# Shaping a nanobody against a DUF1840 protein

The target is a DUF1840 domain-containing protein from Pseudomonadota. The site considered here lies on its helices, and the binder is a nanobody (VHH) of 116 residues.

Target sequence: MLYKFKSRATSDLIMLEPVGRRVLQIVGKAPDDAHGIITVEQIPAAIAALQKAVDEEEAGQAAPGDQAADGTAEEPREPSERIWLRQRVAPFIDMLQTSVAQGREVTW

Starting binder sequence: EVQLVESGGGLVQPGRSLTLSCAASGFTSDISWSGWYRQAPGKQRELVAAIFRDKANYADSVKGRFTISRDNAKNSIYLQMNSLRPEDTALYYCAAVFESDYQLYWGQGTQVTVSS

Predicted structure:
């Protein structure tokens, strides 16, 4: 299952459901809705929220998206095989920054 | 309390330059995201320029004429506006997010009027 984020300022950005769901939760949007929007006025807050989540993970707080979601305890992959939140959200932050600079919203 | 205060606005003739400044007070950390918005009468507020992670981005209407910068030591954000045009007339707002709390803050705005 995939999320497709669109902006007239950039090419489309595709995320797998775990990452896309996490990103939308961080920015305060409902990932279960069929469609959504981050308006130009909302983009600075979205960037800030993503950066805050990155900083919390790197300060040693457990990121919620790194835990098993189905209630079974599964060991995560080795740290060298896991992508930290900074790397996972970087393309989305770049999309948001480019979009706000050109006055374009981001949709999905 | 964190406050952003803009200065440097005024009345200028077309083709001239202005520098806007935005001074932050009441906080203890570096700026994470920063930008300048403007709002002309009867129009929606639009982003003019932004800095995030040392990368600047500009609205097409100002690209090549405006330059955003920041000085983290002074907690200040600047907008250099060159080759000003009458359509640049607007109330200019500073906006920033700080690393201490990751909250979005707005200034009160400074008026820029470009007229013959």
């Amino acid at each position: 299952m995939l999320y497709k984020f669109k902006s007239r300022a950039t090419s489309d950005l595709i995320m797998l459901e775990p990452v896309g769901r996490r990103v939308l939760q961080i920015v305060g949007k409902a990932p279960d809705d069929a469609h959504g929007i981050i308006t130009v006025e909302q983009i600075p807050a979205a960037i800030a929220a993503l950066q805050k989540a990155v900083d919390e993970e790197e300060a040693g707080q457990a990121a919620p998206g790194d835990q098993a979601a189905d209630g079974t305890a599964e060991e995560p992959r080795e740290p060298s095989e896991r992508i930290w939140l900074r790397q996972r959200v970087a393309p989305f932050i770049d999309m948001l920054q480019t979009s706000v600079a050109q006055g374009r919203e981001v949709t999905w | 309390e964190v406050q952003l205060v803009e200065s440097g606005g005024g009345l200028v003739q077309p083709g001239r330059s202005l520098t806007l400044s935005c001074a932050a007070s009441g906080f203890t950390s570096d700026i994470s995201w920063s930008g300048w918005y403007r709002q002309a009468p009867g129009k929606q507020r639009e982003l003019v320029a932004a800095i995030f992670r040392d990368k600047a981005n500009y609205a097409d209407s100002v690209k090549g004429r405006f330059t955003i910068s920041r000085d983290n030591a002074k907690n200040s954000i600047y907008l250099q506006m060159n080759s000003l045009r009458p359509e640049d007339t607007a109330l200019y707002y500073c906006a920033a997010v700080f690393e201490s709390d990751y909250q979005l803050y707005w200034g009160q705005g400074t008026q820029v009027t470009v007229s013959s």

All structures and outcomes here are computed, not measured, so each change in binding reflects how a model rates that variant's interface. Residues are numbered sequentially along each chain, without an antibody numbering scheme. Each design is made from the reference, meaning the best design so far, and compared with it. The starting nanobody is the first reference, and it has no reliably predicted position on the target.

## The CDR2 loop

Does A56→P, in the binder's CDR2, strengthen or weaken the complex with the target? With the reference unplaced, A56 has no contacts that can be trusted.

Prediction: It does neither, and the reference stays. P56 makes no lasting contact with the target. Proline restricts the backbone, but any stiffening here brings no evident benefit.

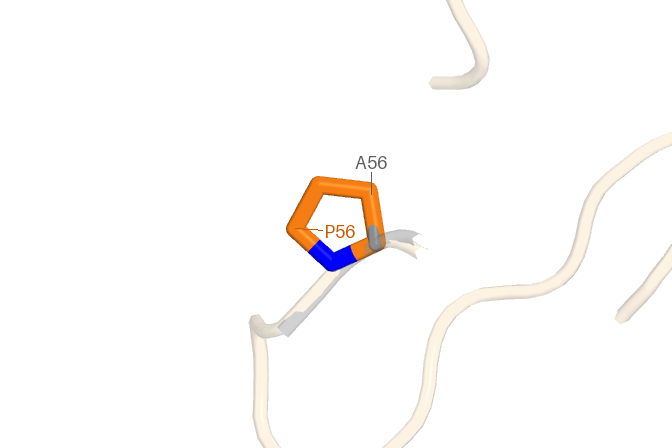
A56→P, with the old binder laid onto the new pose, the old side chain gray and the new one orange; target residues, blue in the close-ups, are too distant to appear here. Dashes in these pictures mark polar contacts in a single prediction; the description keeps to bonds found in a majority of the models.

Does A59→M favour or disfavour binding? Binder A59 also belongs to CDR2, and its neighbours on the target are likewise unknown.

Prediction: Binding is expected to stay about the same, so A59 remains. Methionine offers a longer nonpolar side chain, but it finds no steady partner, which probably explains the lack of effect.

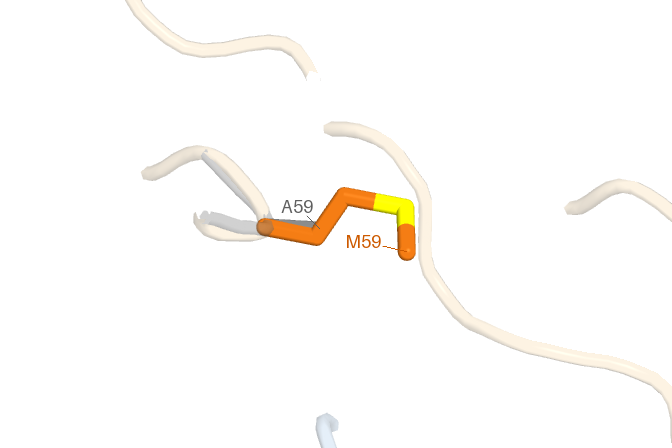
A59→M, with the old binder laid onto the new pose and no target residue near enough to draw.

What does F52→T do to affinity for the target? It exchanges a CDR2 aromatic ring, with no established contacts, for a small polar side chain.

Prediction: It leaves predicted affinity about where it was, and F52 stays. Binder T52 only grazes target I47 and Q51, perhaps too lightly to secure the complex.

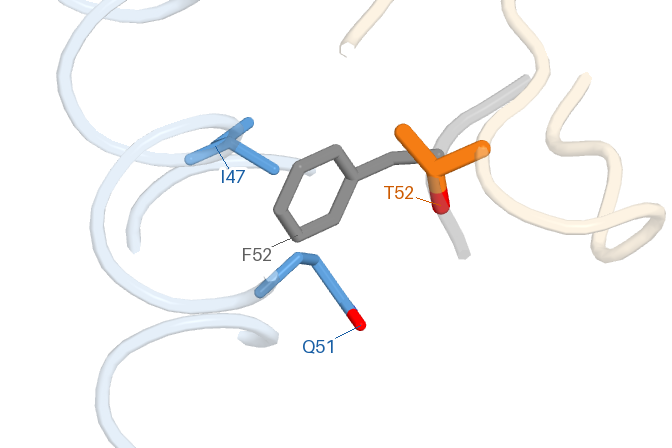
F52→T beside target I47 and Q51, with the old binder laid onto the new pose.

## Across the three binding loops

Is the complex stronger or weaker with W33→L? Binder W33 sits in CDR1, and the reference's pose is too uncertain to say what it touches.

Prediction: The modelled complex is weaker, so W33 is retained. This design cannot be placed reliably either, so contacts do not explain the result. Leucine does lack tryptophan's broad ring and hydrogen-bond donor, and either could matter.

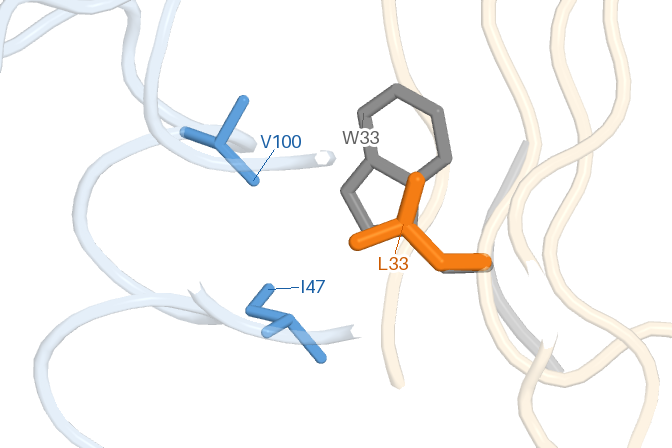
W33→L near target I47 and V100, with the old binder laid onto the new pose.

Is binding favoured or disfavoured by L104→V? This shortens a nonpolar side chain in the binder's CDR3 whose partners are so far undefined.

Prediction: Neither, and the reference keeps L104. V104 rests against target P44 and A45. Valine preserves the branched, hydrophobic character of leucine, which may be why the exchange matters little.

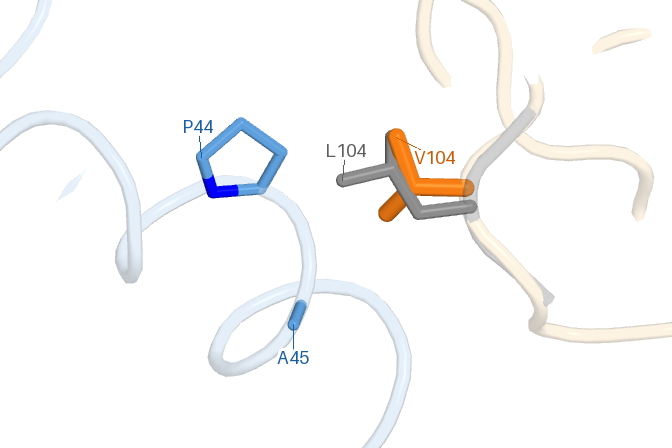
L104→V with target P44 and A45.

How does N57→I affect affinity? Binder N57 is a polar CDR2 residue, again with no dependable contacts in the reference.

Prediction: It raises predicted affinity, and this design becomes the reference. I57 lies against target Q97 and A101. A hydrophobic side chain plausibly suits the alanine methyl group and the carbon stem of glutamine better than an amide, which must shed water to be buried.

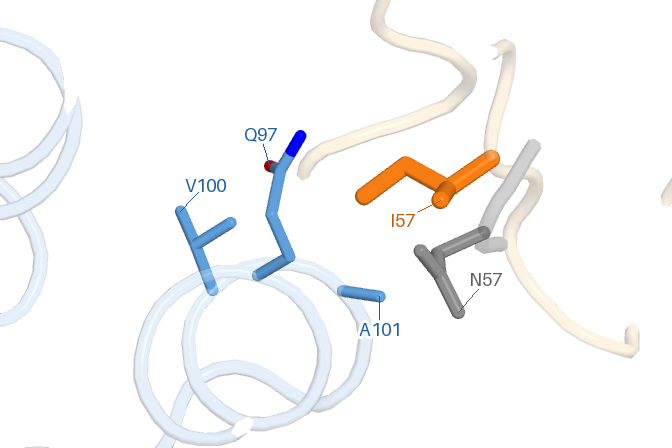
N57→I with target Q97, V100 and A101.

Does L104→S strengthen or weaken the complex? In the reference, which now carries I57, binder L104 sits against target P44.

Prediction: It greatly weakens the modelled complex, and L104 stays. With serine, the binder no longer has a reliable pose. Proline's ring presents a nonpolar surface that a small hydroxyl side chain probably covers poorly. Valine's neutral result fits a need for hydrophobic contact, although it comes from the starting background.

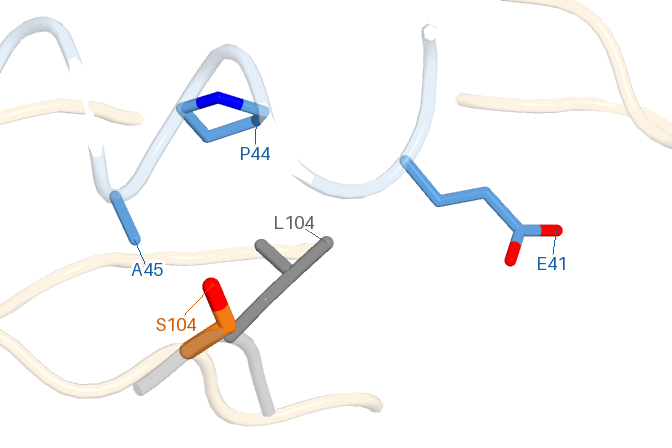
L104→S with target E41, P44 and A45.

Would S32→A favour or disfavour binding? Binder S32, in CDR1, just brushes target A48.

Prediction: It does neither, so S32 remains. A32 makes the same glancing contact with target A48, suggesting that the serine hydroxyl contributes little in this reference.

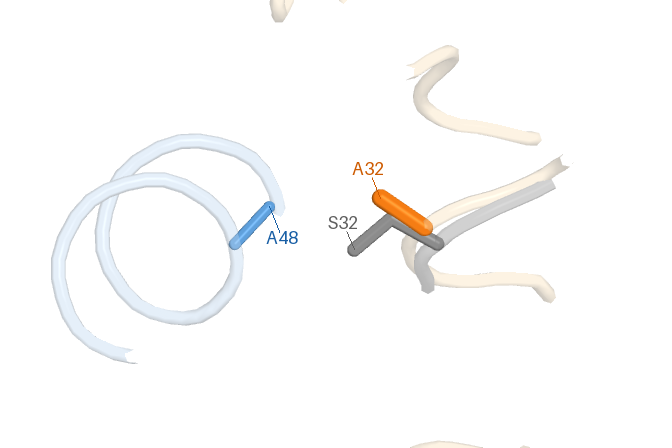
S32→A beside target A48.

## Along the target helix from I47 to K52

What happens to affinity with Y102→L? Binder Y102, in CDR3, lies against target A48 and K52.

Prediction: Computed affinity rises, and L102 joins I57 in the reference. Leucine keeps both contacts and adds target A49. Elsewhere, binder F52 gains contact with target I93, while binder R45 loses its salt bridge to target E41. Leucine may fit the shallow surface formed by the alanines and the lysine stem better than a rigid ring does, though the changes elsewhere could also contribute.

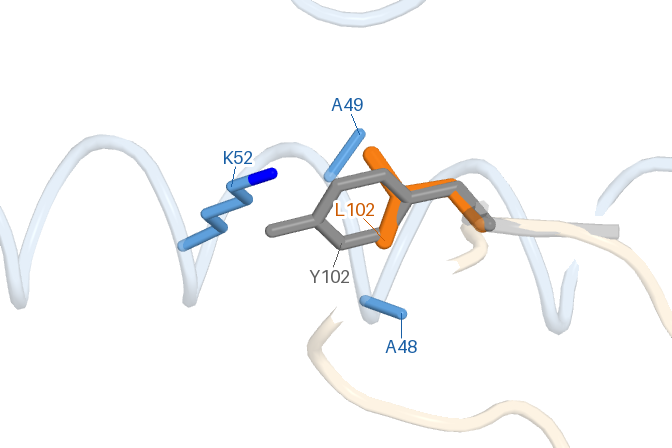
Y102→L with target A48, A49 and K52.

Does F52→L make the complex stronger or weaker? Binder F52 now presses against target I47, Q51 and I93.

Prediction: The modelled complex is stronger, and L52 is carried forward in the new reference. It keeps target I47 and Q51 but gives up I93. Binder E99 also gains a backbone hydrogen bond to target K52 and comes close to the similarly charged target D55. The smaller side chain may let the loops settle better along the helix. Touching more residues does not necessarily make a side chain a better fit.

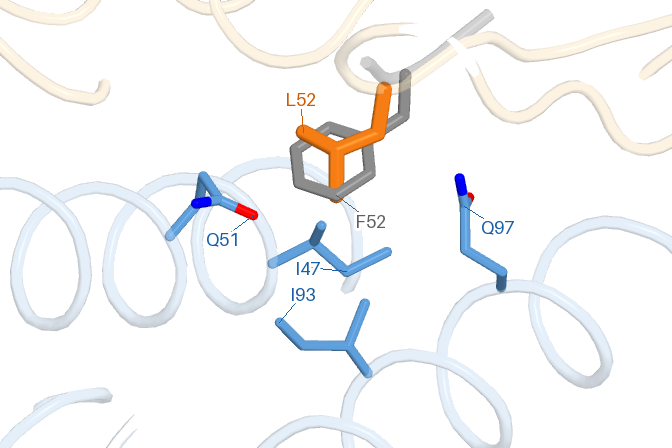
F52→L with target I47, Q51, I93 and Q97.

Does L102→N work for or against binding? Binder L102 covers target A48, A49 and K52.

Prediction: It is expected to disfavour binding, so L102 stays. N102 retains only the contact with target A49. Asparagine is close to leucine in size, which points to its polarity as the likely problem on this largely nonpolar patch.

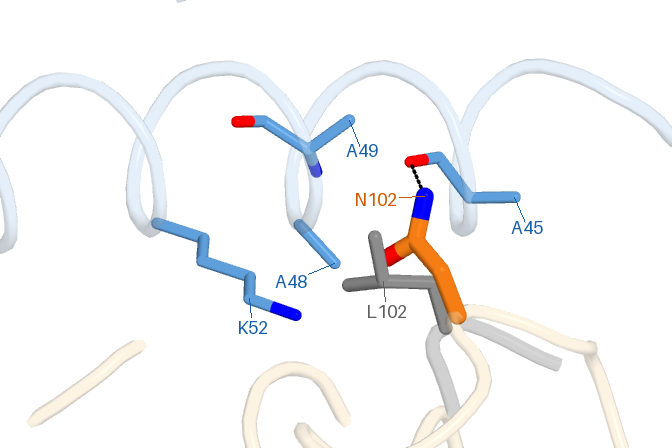
L102→N with target A45, A48, A49 and K52.

What does S100→Y do to affinity? Binder S100, in CDR3, makes only faint contact with target K52.

Prediction: It leaves computed affinity essentially alone, and S100 remains. Despite its size, Y100 also only skims target K52. The added ring apparently finds no surface to settle on.

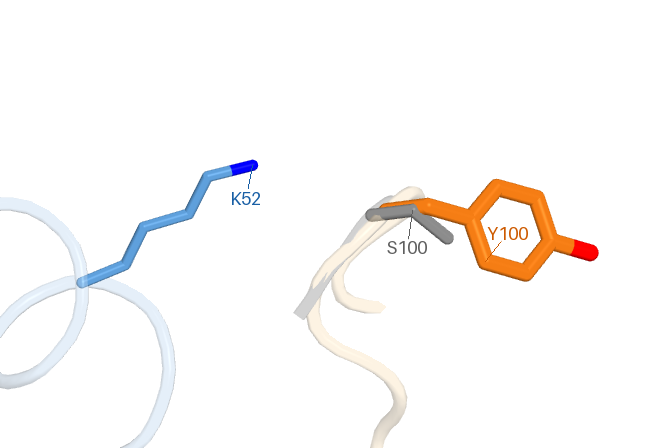
S100→Y beside target K52.

Is the complex strengthened or weakened by L102→H? The binder's leucine at this position contacts target A48, A49 and K52.

Prediction: The modelled complex is much weaker, and the reference is unchanged. H102 holds on to target A49 alone. A rigid, polar ring probably suits this patch poorly, consistent with leucine also outperforming tyrosine and asparagine. The contacts do not explain why histidine costs more than asparagine.

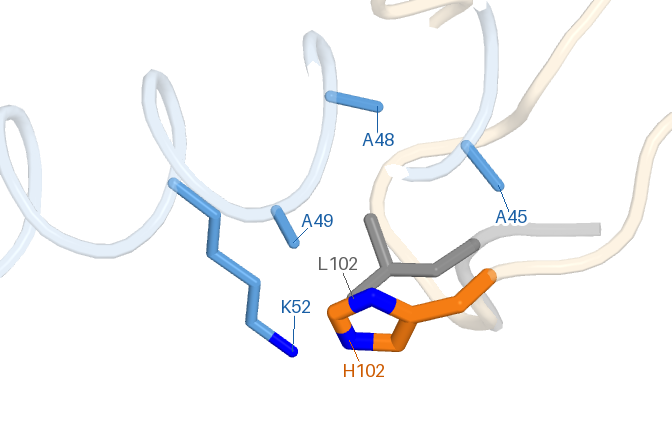
L102→H with target A45, A48, A49 and K52.

Does E99→Q favour or disfavour binding? Binder E99, in CDR3, has a backbone hydrogen bond to target K52, and its negative charge lies near that of target D55.

Prediction: It does neither, and E99 stays. Q99 preserves the hydrogen bond and removes the pairing of like charges. That repulsion may be mild, perhaps because water screens it, while a backbone bond can survive a change of side chain.

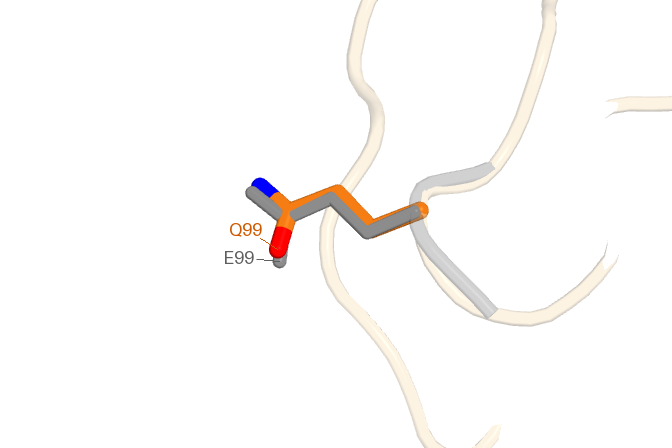
E99→Q, with no target residue close enough to be drawn.

How does affinity respond to L52→T? Binder L52 rests on target I47 and Q51.

Prediction: Predicted affinity falls, so L52 is kept. T52 still meets target Q51 but loses I47. Binder S32 gains packing against target A48 and a hydrogen bond to Q51, without making up the difference. Threonine is probably too short and polar to cover I47 well. Its earlier tie with phenylalanine, in the starting background, fits a position where a medium-sized hydrophobic residue does better than either.

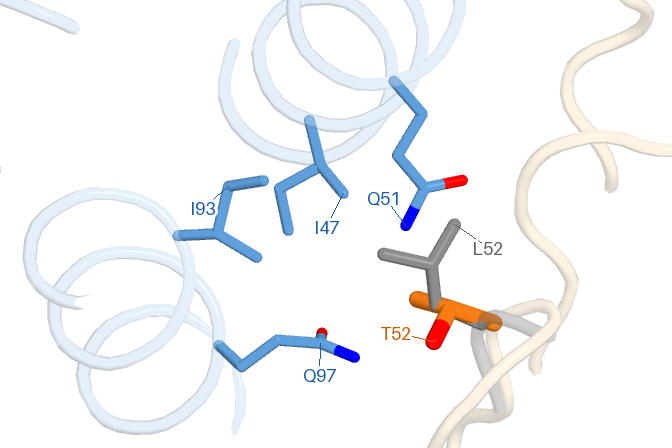
L52→T with target I47, Q51, I93 and Q97.

## Polar positions in CDR3 and CDR2

Does Q103→E strengthen or weaken the complex? Binder Q103, in CDR3, has no persistent contact with the target.

Prediction: It does neither, and Q103 remains. E103 finds no regular partner either, so the added negative charge probably has little to act on.

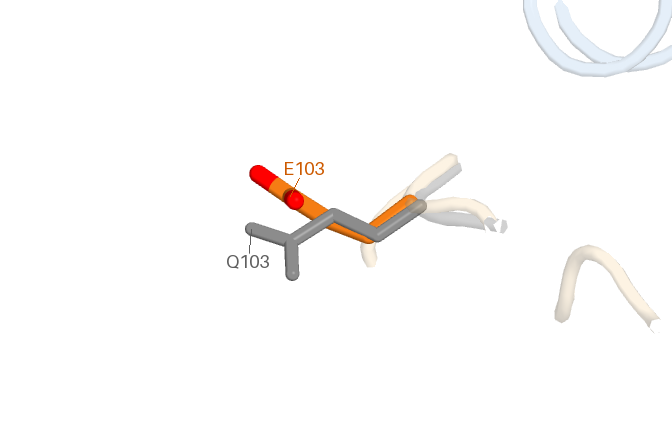
Q103→E, with no target residue near enough to show.

Is binding favoured or disfavoured by R53→S? Binder R53, in CDR2, leans on target Q51 and forms a salt bridge with target D55.

Prediction: Expected binding is about the same, and the reference keeps R53. S53 loses the salt bridge and only brushes target Q51. The contacts alone do not explain this tolerance. One possibility is that the bridge repays little more than the cost of ordering arginine and displacing water from the charges.

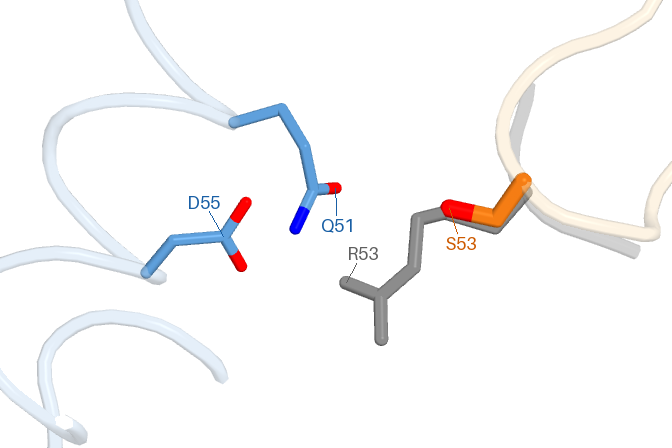
R53→S with target Q51 and D55.

## The whole interface

The best design carries F52→L + N57→I + Y102→L. It is predicted to bind far better than the starting nanobody, and its interface is modelled with confidence.

Final binder sequence: EVQLVESGGGLVQPGRSLTLSCAASGFTSDISWSGWYRQAPGKQRELVAAILRDKAIYADSVKGRFTISRDNAKNSIYLQMNSLRPEDTALYYCAAVFESDLQLYWGQGTQVTVSS

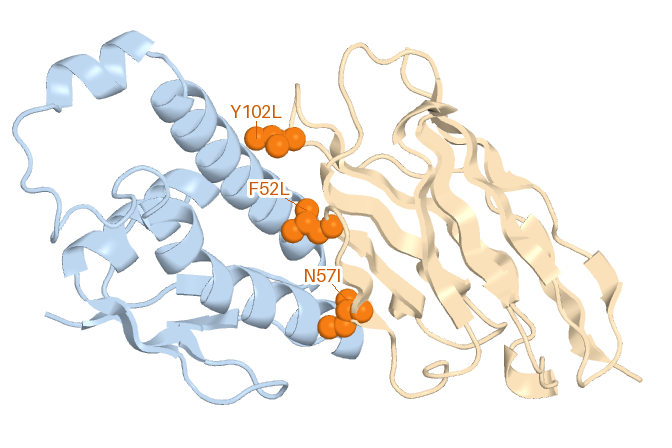
The whole final complex, with the target pale blue, the binder pale orange and the side chains that differ from the start shown as orange spheres.

For this target, the predictions favour medium-sized aliphatic side chains at three binder positions: L52 against target I47 and Q51, I57 against target Q97 and A101, and L102 across target A48, A49 and K52.

They also favour keeping a hydrophobic residue at binder position 104, over target P44, and retaining binder W33, which in the final model contacts target P44 and I47 and hydrogen-bonds to Q97. Binder V97 meets target P44, A45 and A48, while the binder's framework residue L47 meets target V100 and A101. Neither binder position is varied, so their preferences remain untested.

Charge seems less important where it is tested: removing either the attraction of binder R53 or the repulsion of binder E99 near target D55 leaves predicted binding about the same. Extra bulk at binder positions 59 and 100 also brings no evident gain. The substitutions the predictions argue against are polar residues at binder positions 52, 102 and 104, a return to the aromatic rings at 52 and 102 or to asparagine at 57, and leucine in place of W33.